# Reshaping a nanobody against a bacterial histidine kinase

Target histidine kinase, possibly a single domain: MQDVAEISLEELLQSAVMDIYHPAQQANIDVRLQLNAHDVIRTGQPLLLSLLVRNLLDNAIRYSPQGSVVDVTLHARSFTVRDNALV

Starting nanobody: QVQLVEYGGGSVQAGGYLRLSCVASGSTSGIGVMGWYRQAPGKERELVASITRSGTTHYADSVKGRFTISRDNAKNTVYLQMNSLKPEDTAVYYCAAIASRPISTFYWGQGTQVTVSS

Predicted complex (target, then binder):
């Protein structure tokens, strides 16, 4: 079990987007990150939260049609992952 | 706009080492995560290592314990120290960065060749 730590959500999301960028481009999916809040710190387990974020992004890429935009948006106490399918 | 320029590629014998650097210029205050990808002939481009602005690192399993990523935020530069190089590390290495202001933009360098001969 991973230790509890303070986690920067901005950095967590940036790392996750970096990690999935090539797979998304292979699927012709534009992944966008918008930071509507900064210095959002959350106490939690970094590995567990990273896996949750990666699973959300993988699902969005997997189930979005080619040419879709996946918007990852950071808010003050939450983040959203949303596909904007053209059809 | 952000431009990324890689330095330090070249040829070495197996077991050797190289240090890559990548300098970011332009609108660098919005740069967050930086990292290195590589692409070997006939293979898909893969993430090698990344580092956040605060210094949190991630490595591909194939390079853990051999490669070290670091950054100098004052110089907007990311480094990749590559030790114990293997022929399988032969690839074009690309610097990458995400700038998230305004909307996130993914930037790539032009790539630098690393060749490891047995």
């Amino acid at each position: 079990m991973q230790d509890v730590a303070e986690i920067s959500l901005e950095e967590l999301l940036q790392s996750a987007v970096m990690d999935i960028y090539h797979p998304a481009q292979q699927a012709n999916i534009d992944v966008r990150l918008q930071l509507n809040a900064h210095d959002v710190i959350r106490t939690g387990q970094p590995l567990l939260l990273s896996l949750l974020v990666r699973n959300l992004l993988d699902n969005a890429i997997r189930y979005s049609p080619q040419g879709s935009v996946v918007d990852v948006t950071l808010h003050a106490r939450s983040f959203t992952v949303r596909d904007n399918a053209l059809v | 706009q952000v431009q990324l320029v890689e330095y330090g590629g070249g040829s070495v014998q197996a077991g050797g080492y190289l240090r890559l650097s990548c300098v970011a210029s332009g609108s660098t205050s919005g740069i967050g995560v930086m990292g290195w990808y590589r692409q070997a002939p006939g293979k898909e481009r893969e993430l090698v290592a990344s580092i956040t602005r605060s210094g949190t690192t991630h490595y591909a399993d194939s390079v853990k314990g051999r490669f070290t990523i670091s950054r100098d935020n004052a110089k907007n530069t990311v480094y990749l120290q590559m030790n114990s190089l293997k022929p399988e590390d032969t690839a074009v290495y690309y610097c990458a960065a995400i700038a998230s202001r305004p909307i996130s933009t993914f930037y790539w360098g032009q790539g630098t060749q690393v060749t490891v001969s047995s």

The site comprised a helical face of the target, from Glu10 to Gln26, and a strand around Leu33 to Leu35. Numbering is sequential along each chain, not by an antibody scheme. All structures and binding effects were computed rather than measured. Each step altered the nanobody and was compared with the baseline, the best design so far.

## Step 1: A96Y and A97L

In CDR3, Ala96 packed against target Met18, and Ala97 grazed it. With both enlarged, predicted binding was much weaker, and the baseline stood. No reliable pose emerged, perhaps because there was too little room beside the methionine.

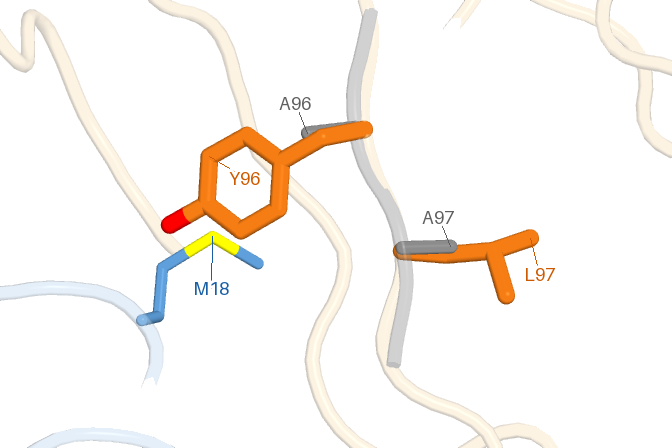
A96Y and A97L overlaid on the earlier pose near Met18, with old side chains gray, new ones orange and target residues blue. Each close-up shows one of several predicted models, with close polar atoms joined by dashes; the discussion ignores those that don't recur across predictions.

## Step 2: R101K and F106S

Also in CDR3, Arg101 leaned on target His38, while Phe106 covered target Met18 and Tyr21. Predicted affinity decreased, so the pair was dropped. The model could not place this variant confidently. Removing an aromatic ring from a hydrophobic patch was a plausible cause, though neither replacement was tested alone.

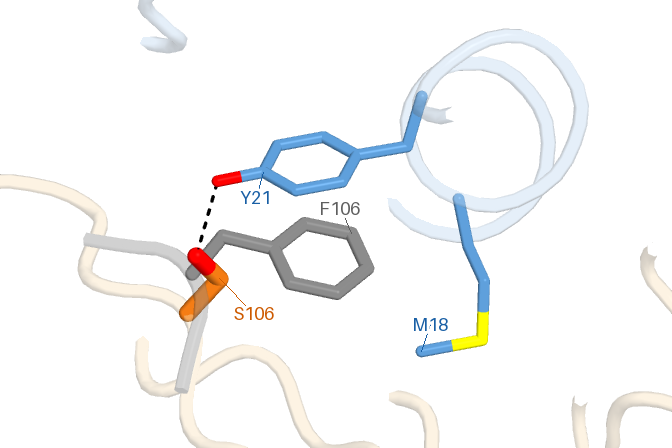
F106S with target Met18 and Tyr21.

## Step 3: V33N

Val33 in CDR1 packed on target Gln14 and Met18, and its backbone hydrogen-bonded to Gln14. Asparagine was predicted to be advantageous and entered the baseline. It kept those contacts and added a hydrogen bond to target Ser15, suggesting that its amide suited this polar edge of the helix. Nearby packing also shifted, with nanobody Ser50 meeting Met18 as Ala96 left it.

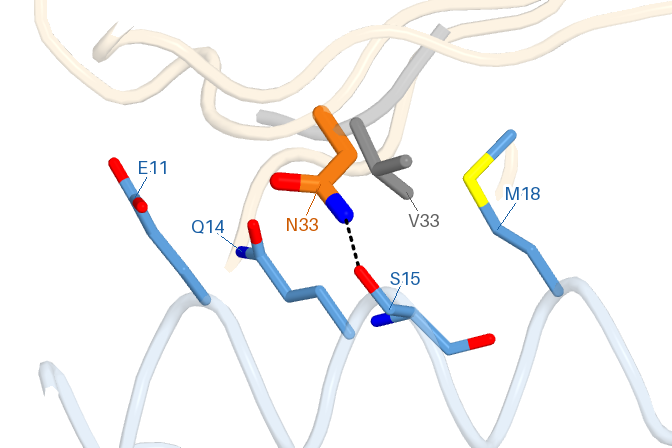
V33N with target Glu11, Gln14, Ser15 and Met18.

## Step 4: N33T and S54H

Asn33 engaged target Gln14, Ser15 and Met18, while Ser54 in CDR2 hydrogen-bonded to target Glu11. By the model, the variant was far less likely to bind, and it was discarded. Its pose was uncertain, but shorter threonine and bulkier histidine could each have disturbed closely spaced hydrogen bonds.

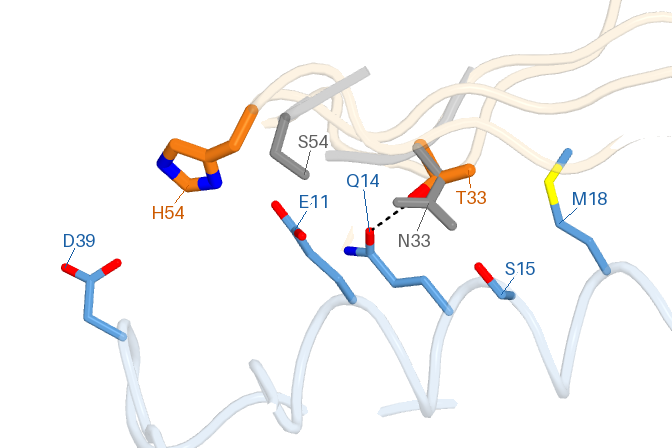
N33T and S54H with target Glu11, Gln14, Ser15, Met18 and Asp39.

## Step 5: T52P

Thr52 in CDR2 both packed against and hydrogen-bonded to target Glu11. Proline was predicted to be tolerated, without a gain, so threonine stayed. The packing survived and the hydrogen bond did not, implying that this bond contributed little.

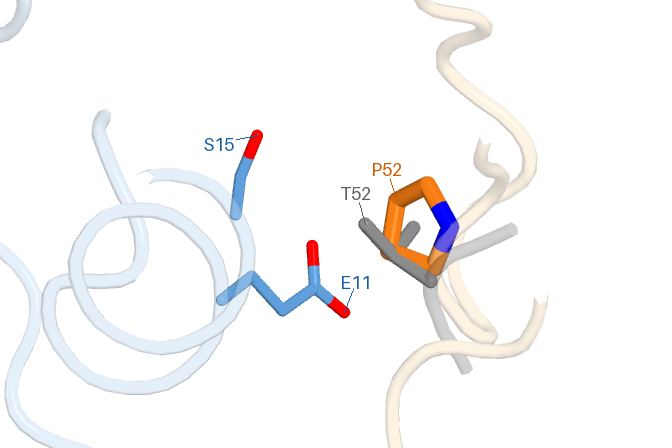
T52P with target Glu11 and Ser15.

## Step 6: G32S and R53A

Gly32 in CDR1 only brushed target Gln14, as Arg53 in CDR2 did Glu11. Predicted affinity decreased sharply, leaving the baseline unchanged. There was no dependable pose, and such faint contacts did not explain the loss. The loop may have needed glycine's backbone freedom.

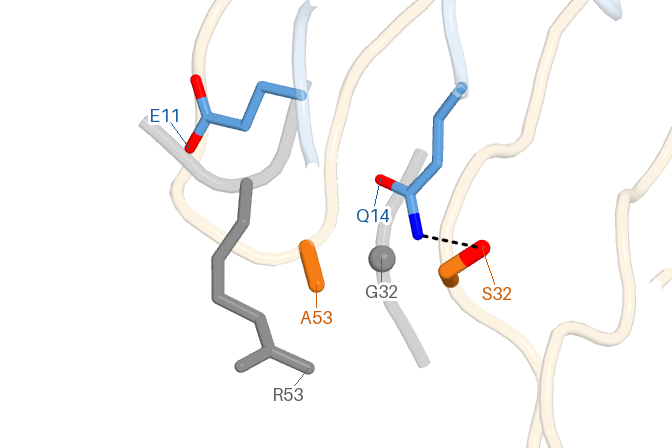
G32S and R53A with target Glu11 and Gln14.

## Step 7: I98S and I103Q

In CDR3, Ile98 rested on target Gln14 and Met18, and Ile103 on the strand's Gln34. Making both polar was predicted to be severely damaging, and the isoleucines stayed. No convincing complex formed in the model, possibly because nonpolar packing was stripped from helix and strand at once.

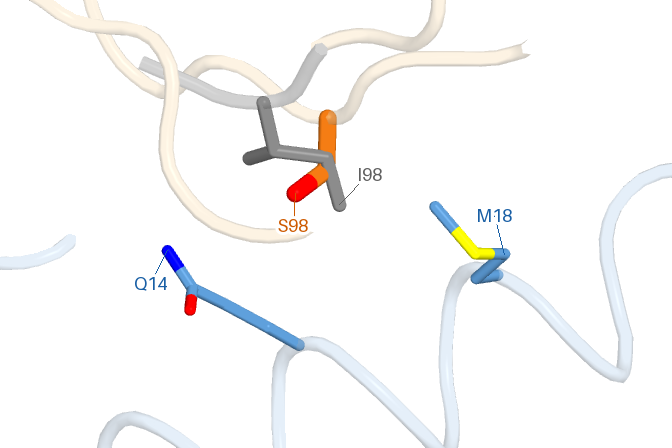
I98S with target Gln14 and Met18.

## Step 8: N33P

Asn33 hydrogen-bonded to target Ser15 and, through its backbone, to Gln14. Predicted binding was weaker with proline, which was not kept. It still packed on Gln14 and Met18 but lost the hydrogen bonds. Proline has neither a backbone NH nor a polar side chain, which likely explained the decline.

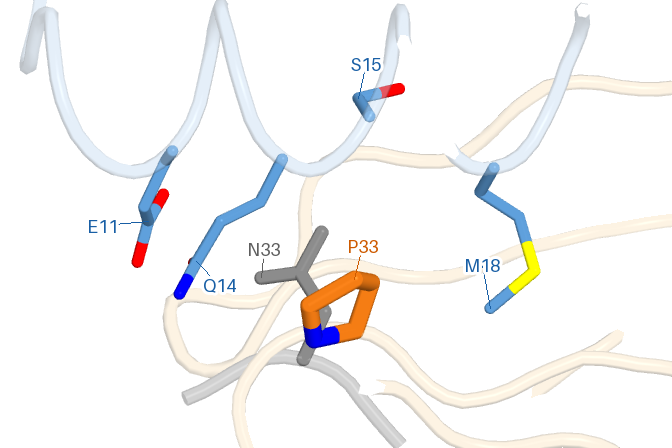
N33P with target Glu11, Gln14, Ser15 and Met18.

## Step 9: I98L and S100L

Ile98 contacted target Gln14 and Met18, and Ser100, further along CDR3, touched target Leu35. Predicted affinity increased, and both leucines joined the baseline. Leu98 now packed on Gln14, while Leu100 spanned Gln14 and Leu35. A closer fit between helix and strand may have helped, but this step could not separate the replacements.

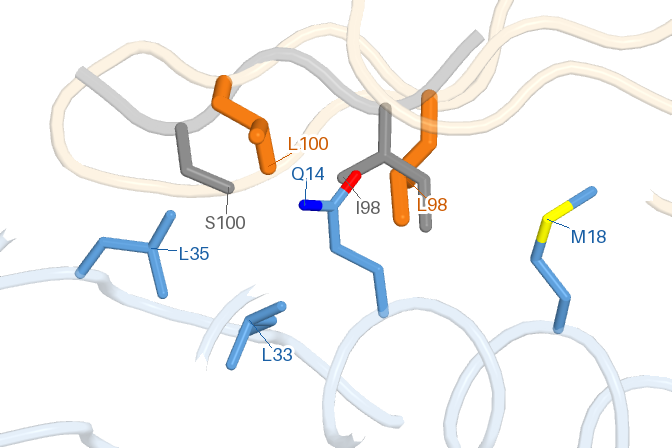
S100L and I98L with target Gln14, Met18, Leu33 and Leu35.

## Step 10: L98V

Leu98 lay against target Gln14. Valine made the nanobody less likely to bind, by the model, so leucine remained. The shorter, beta-branched side chain packed on Met18 instead, suggesting that reach and shape mattered here as well as hydrophobicity.

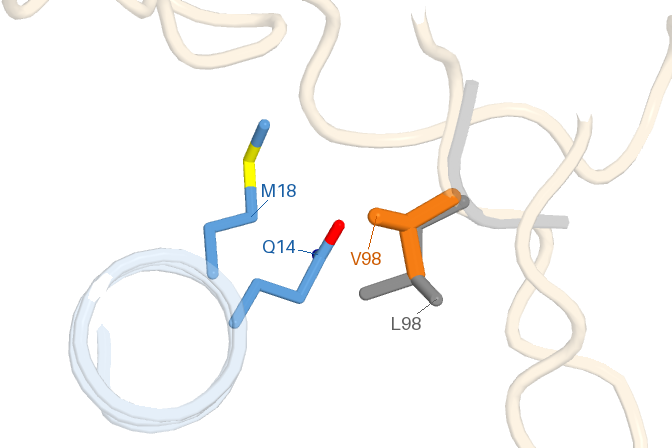
L98V with target Gln14 and Met18.

## Step 11: G30R

Gly30 in CDR1 had no lasting contact with the target. With arginine, predicted binding was stronger, and this became the baseline. Arg30 made no persistent contact either, but Asn33 gained a hydrogen bond to the backbone of target Glu11 amid other shifts. The effect was probably indirect, through loop shape or long-range attraction to the acidic target.

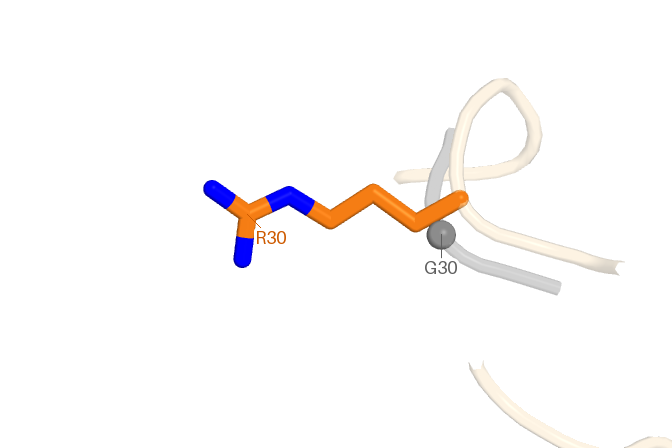
G30R, with no target residue near enough to draw.

## Step 12: G35E and H58W

Gly35 in CDR1 lightly touched target Met18, and His58 in CDR2 hydrogen-bonded to target Asp19. The pair was predicted to be highly damaging and was set aside. No trustworthy pose resulted. Glutamate may have forced a charge against the methionine, or tryptophan may have crowded Asp19.

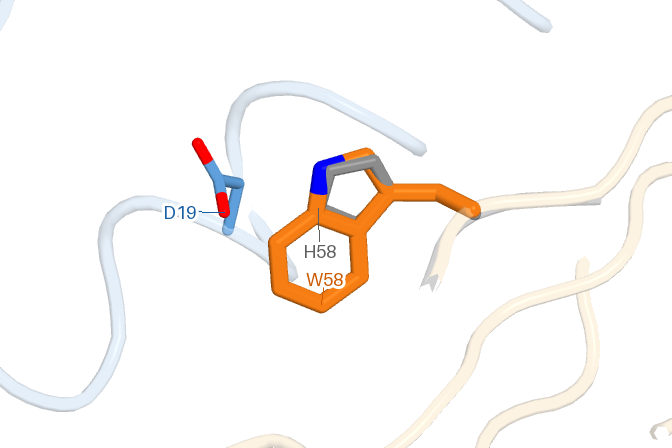
H58W overlaid on the earlier pose beside target Asp19.

## Step 13: H58N and P102R

His58 hydrogen-bonded to target Asp19, while Pro102 in CDR3 paired backbone to backbone with target Leu35. The variant was more likely to bind, by the model, and both replacements were carried forward. Asn58 preserved the Asp19 bond, and Arg102 kept the pairing while adding a hydrogen bond to target Asn36. Nanobody Ile103 packed on Gln34, and Arg101 left His38. A firmer hold on the strand was a possible reason, although neither replacement was isolated.

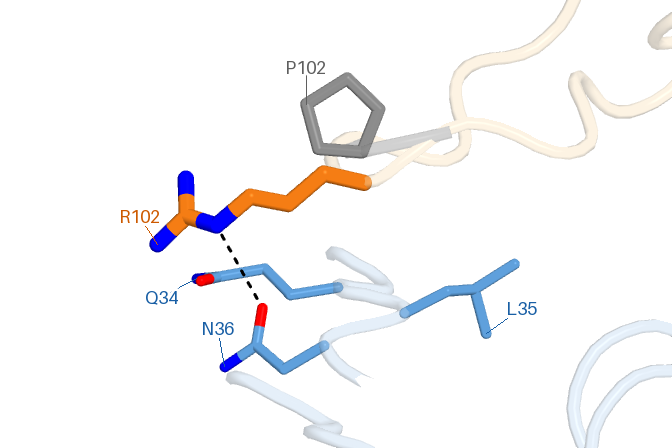
P102R with target Gln34, Leu35 and Asn36.

## Step 14: L100S

By now, Leu100 only skimmed target Glu10, Gln14 and Leu35. Restoring serine left predicted affinity about the same, and the baseline kept leucine. Ser100 hydrogen-bonded to Glu10, perhaps offsetting the little packing lost. This hinted that I98L had mattered more in step 9, though the surroundings had since changed.

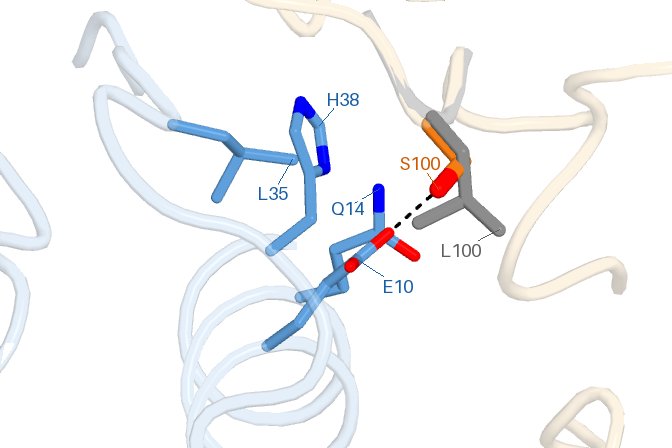
L100S with target Glu10, Gln14, Leu35 and His38.

## Step 15: N58K

Asn58 hydrogen-bonded to target Asp19. Predicted binding was far weaker with lysine, so asparagine stayed. Lys58 did form a salt bridge with Asp19, and Arg30 formed another with target Glu10. However, Asn33 lost its bond to the Glu11 backbone, and framework Tyr37 and Glu44 left target Tyr21 and Gln26, respectively. Accommodating the long side chain may have pushed the nanobody out of its better fit.

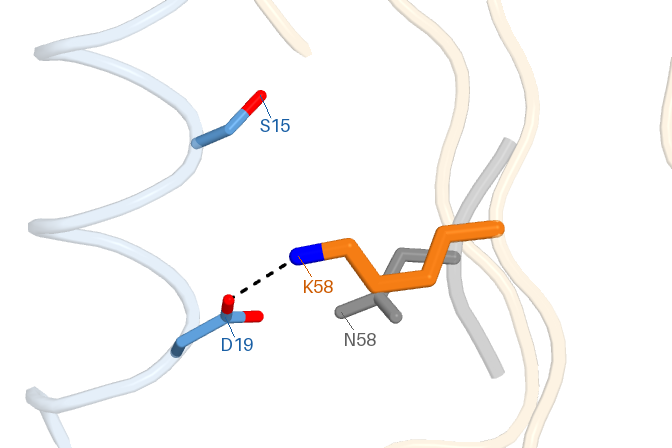
N58K with target Ser15 and Asp19.

## Step 16: R30Y and N33Y

Arg30 had no regular partner, whereas Asn33 engaged target Glu11, Gln14, Ser15 and Met18. Predicted affinity decreased greatly, and the baseline held. The pose was unresolved. A tyrosine ring may not have fitted at position 33, but losing Arg30 could also have contributed.

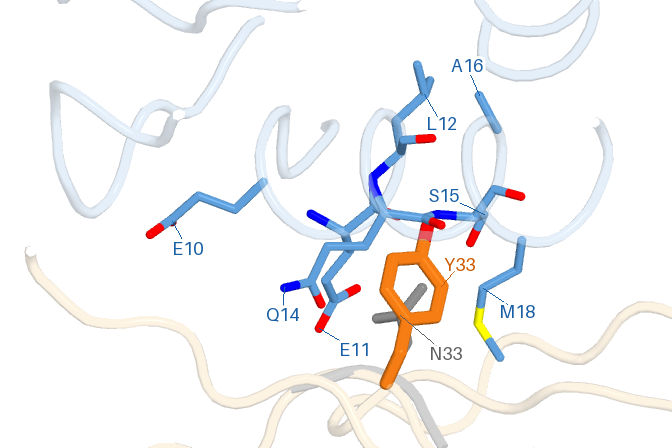
N33Y overlaid on the earlier pose near target Glu11, Gln14, Ser15 and Met18.

## The resulting design

The best design came from step 13 and carried G30R, V33N, H58N, I98L, S100L and P102R. Its modelled interface was confident, and predicted binding was much stronger than at the start.

Final nanobody: QVQLVEYGGGSVQAGGYLRLSCVASGSTSRIGNMGWYRQAPGKERELVASITRSGTTNYADSVKGRFTISRDNAKNTVYLQMNSLKPEDTAVYYCAALALRRISTFYWGQGTQVTVSS

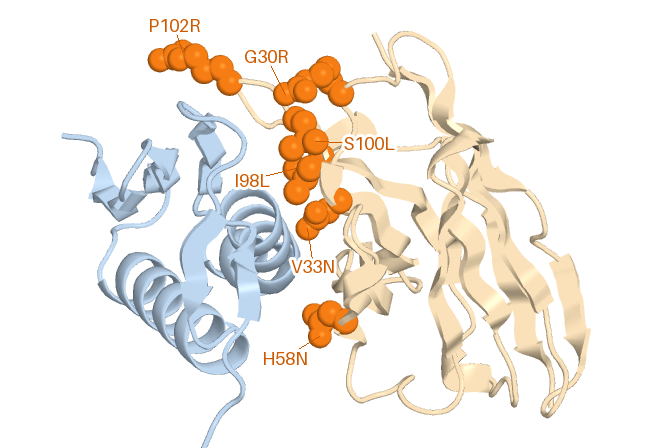
The final complex, with the target pale blue, the nanobody pale orange and side chains that differ from the start as orange spheres.

## What this target wants from a binder

The predictions favored nonpolar cover for target Met18 and Tyr21, supplied by nanobody Tyr37, Leu47, Leu98, Phe106 and Trp108. At position 98, leucine was preferred to valine.

Around that patch, they favored compact, neutral hydrogen-bonding side chains: Asn33 for target Glu11, Gln14 and Ser15, Ser54 for Glu11, and Asn58 for Asp19. Along the strand, the favored design paired the backbones of nanobody Arg102 and Ser104 with target Leu35 and Leu33, with Arg102 also reaching Asn36. Arginine helped at position 30 without steady contact, while positions 52 and 100 allowed some variation.

The predictions argued against proline at 33 and lysine at 58, despite its salt bridge. Less certainly, since the evidence came from paired replacements, they discouraged enlarging the small residues at 32, 35, 96 and 97, placing a large ring at 33 or 58, or making 98, 103 and 106 polar.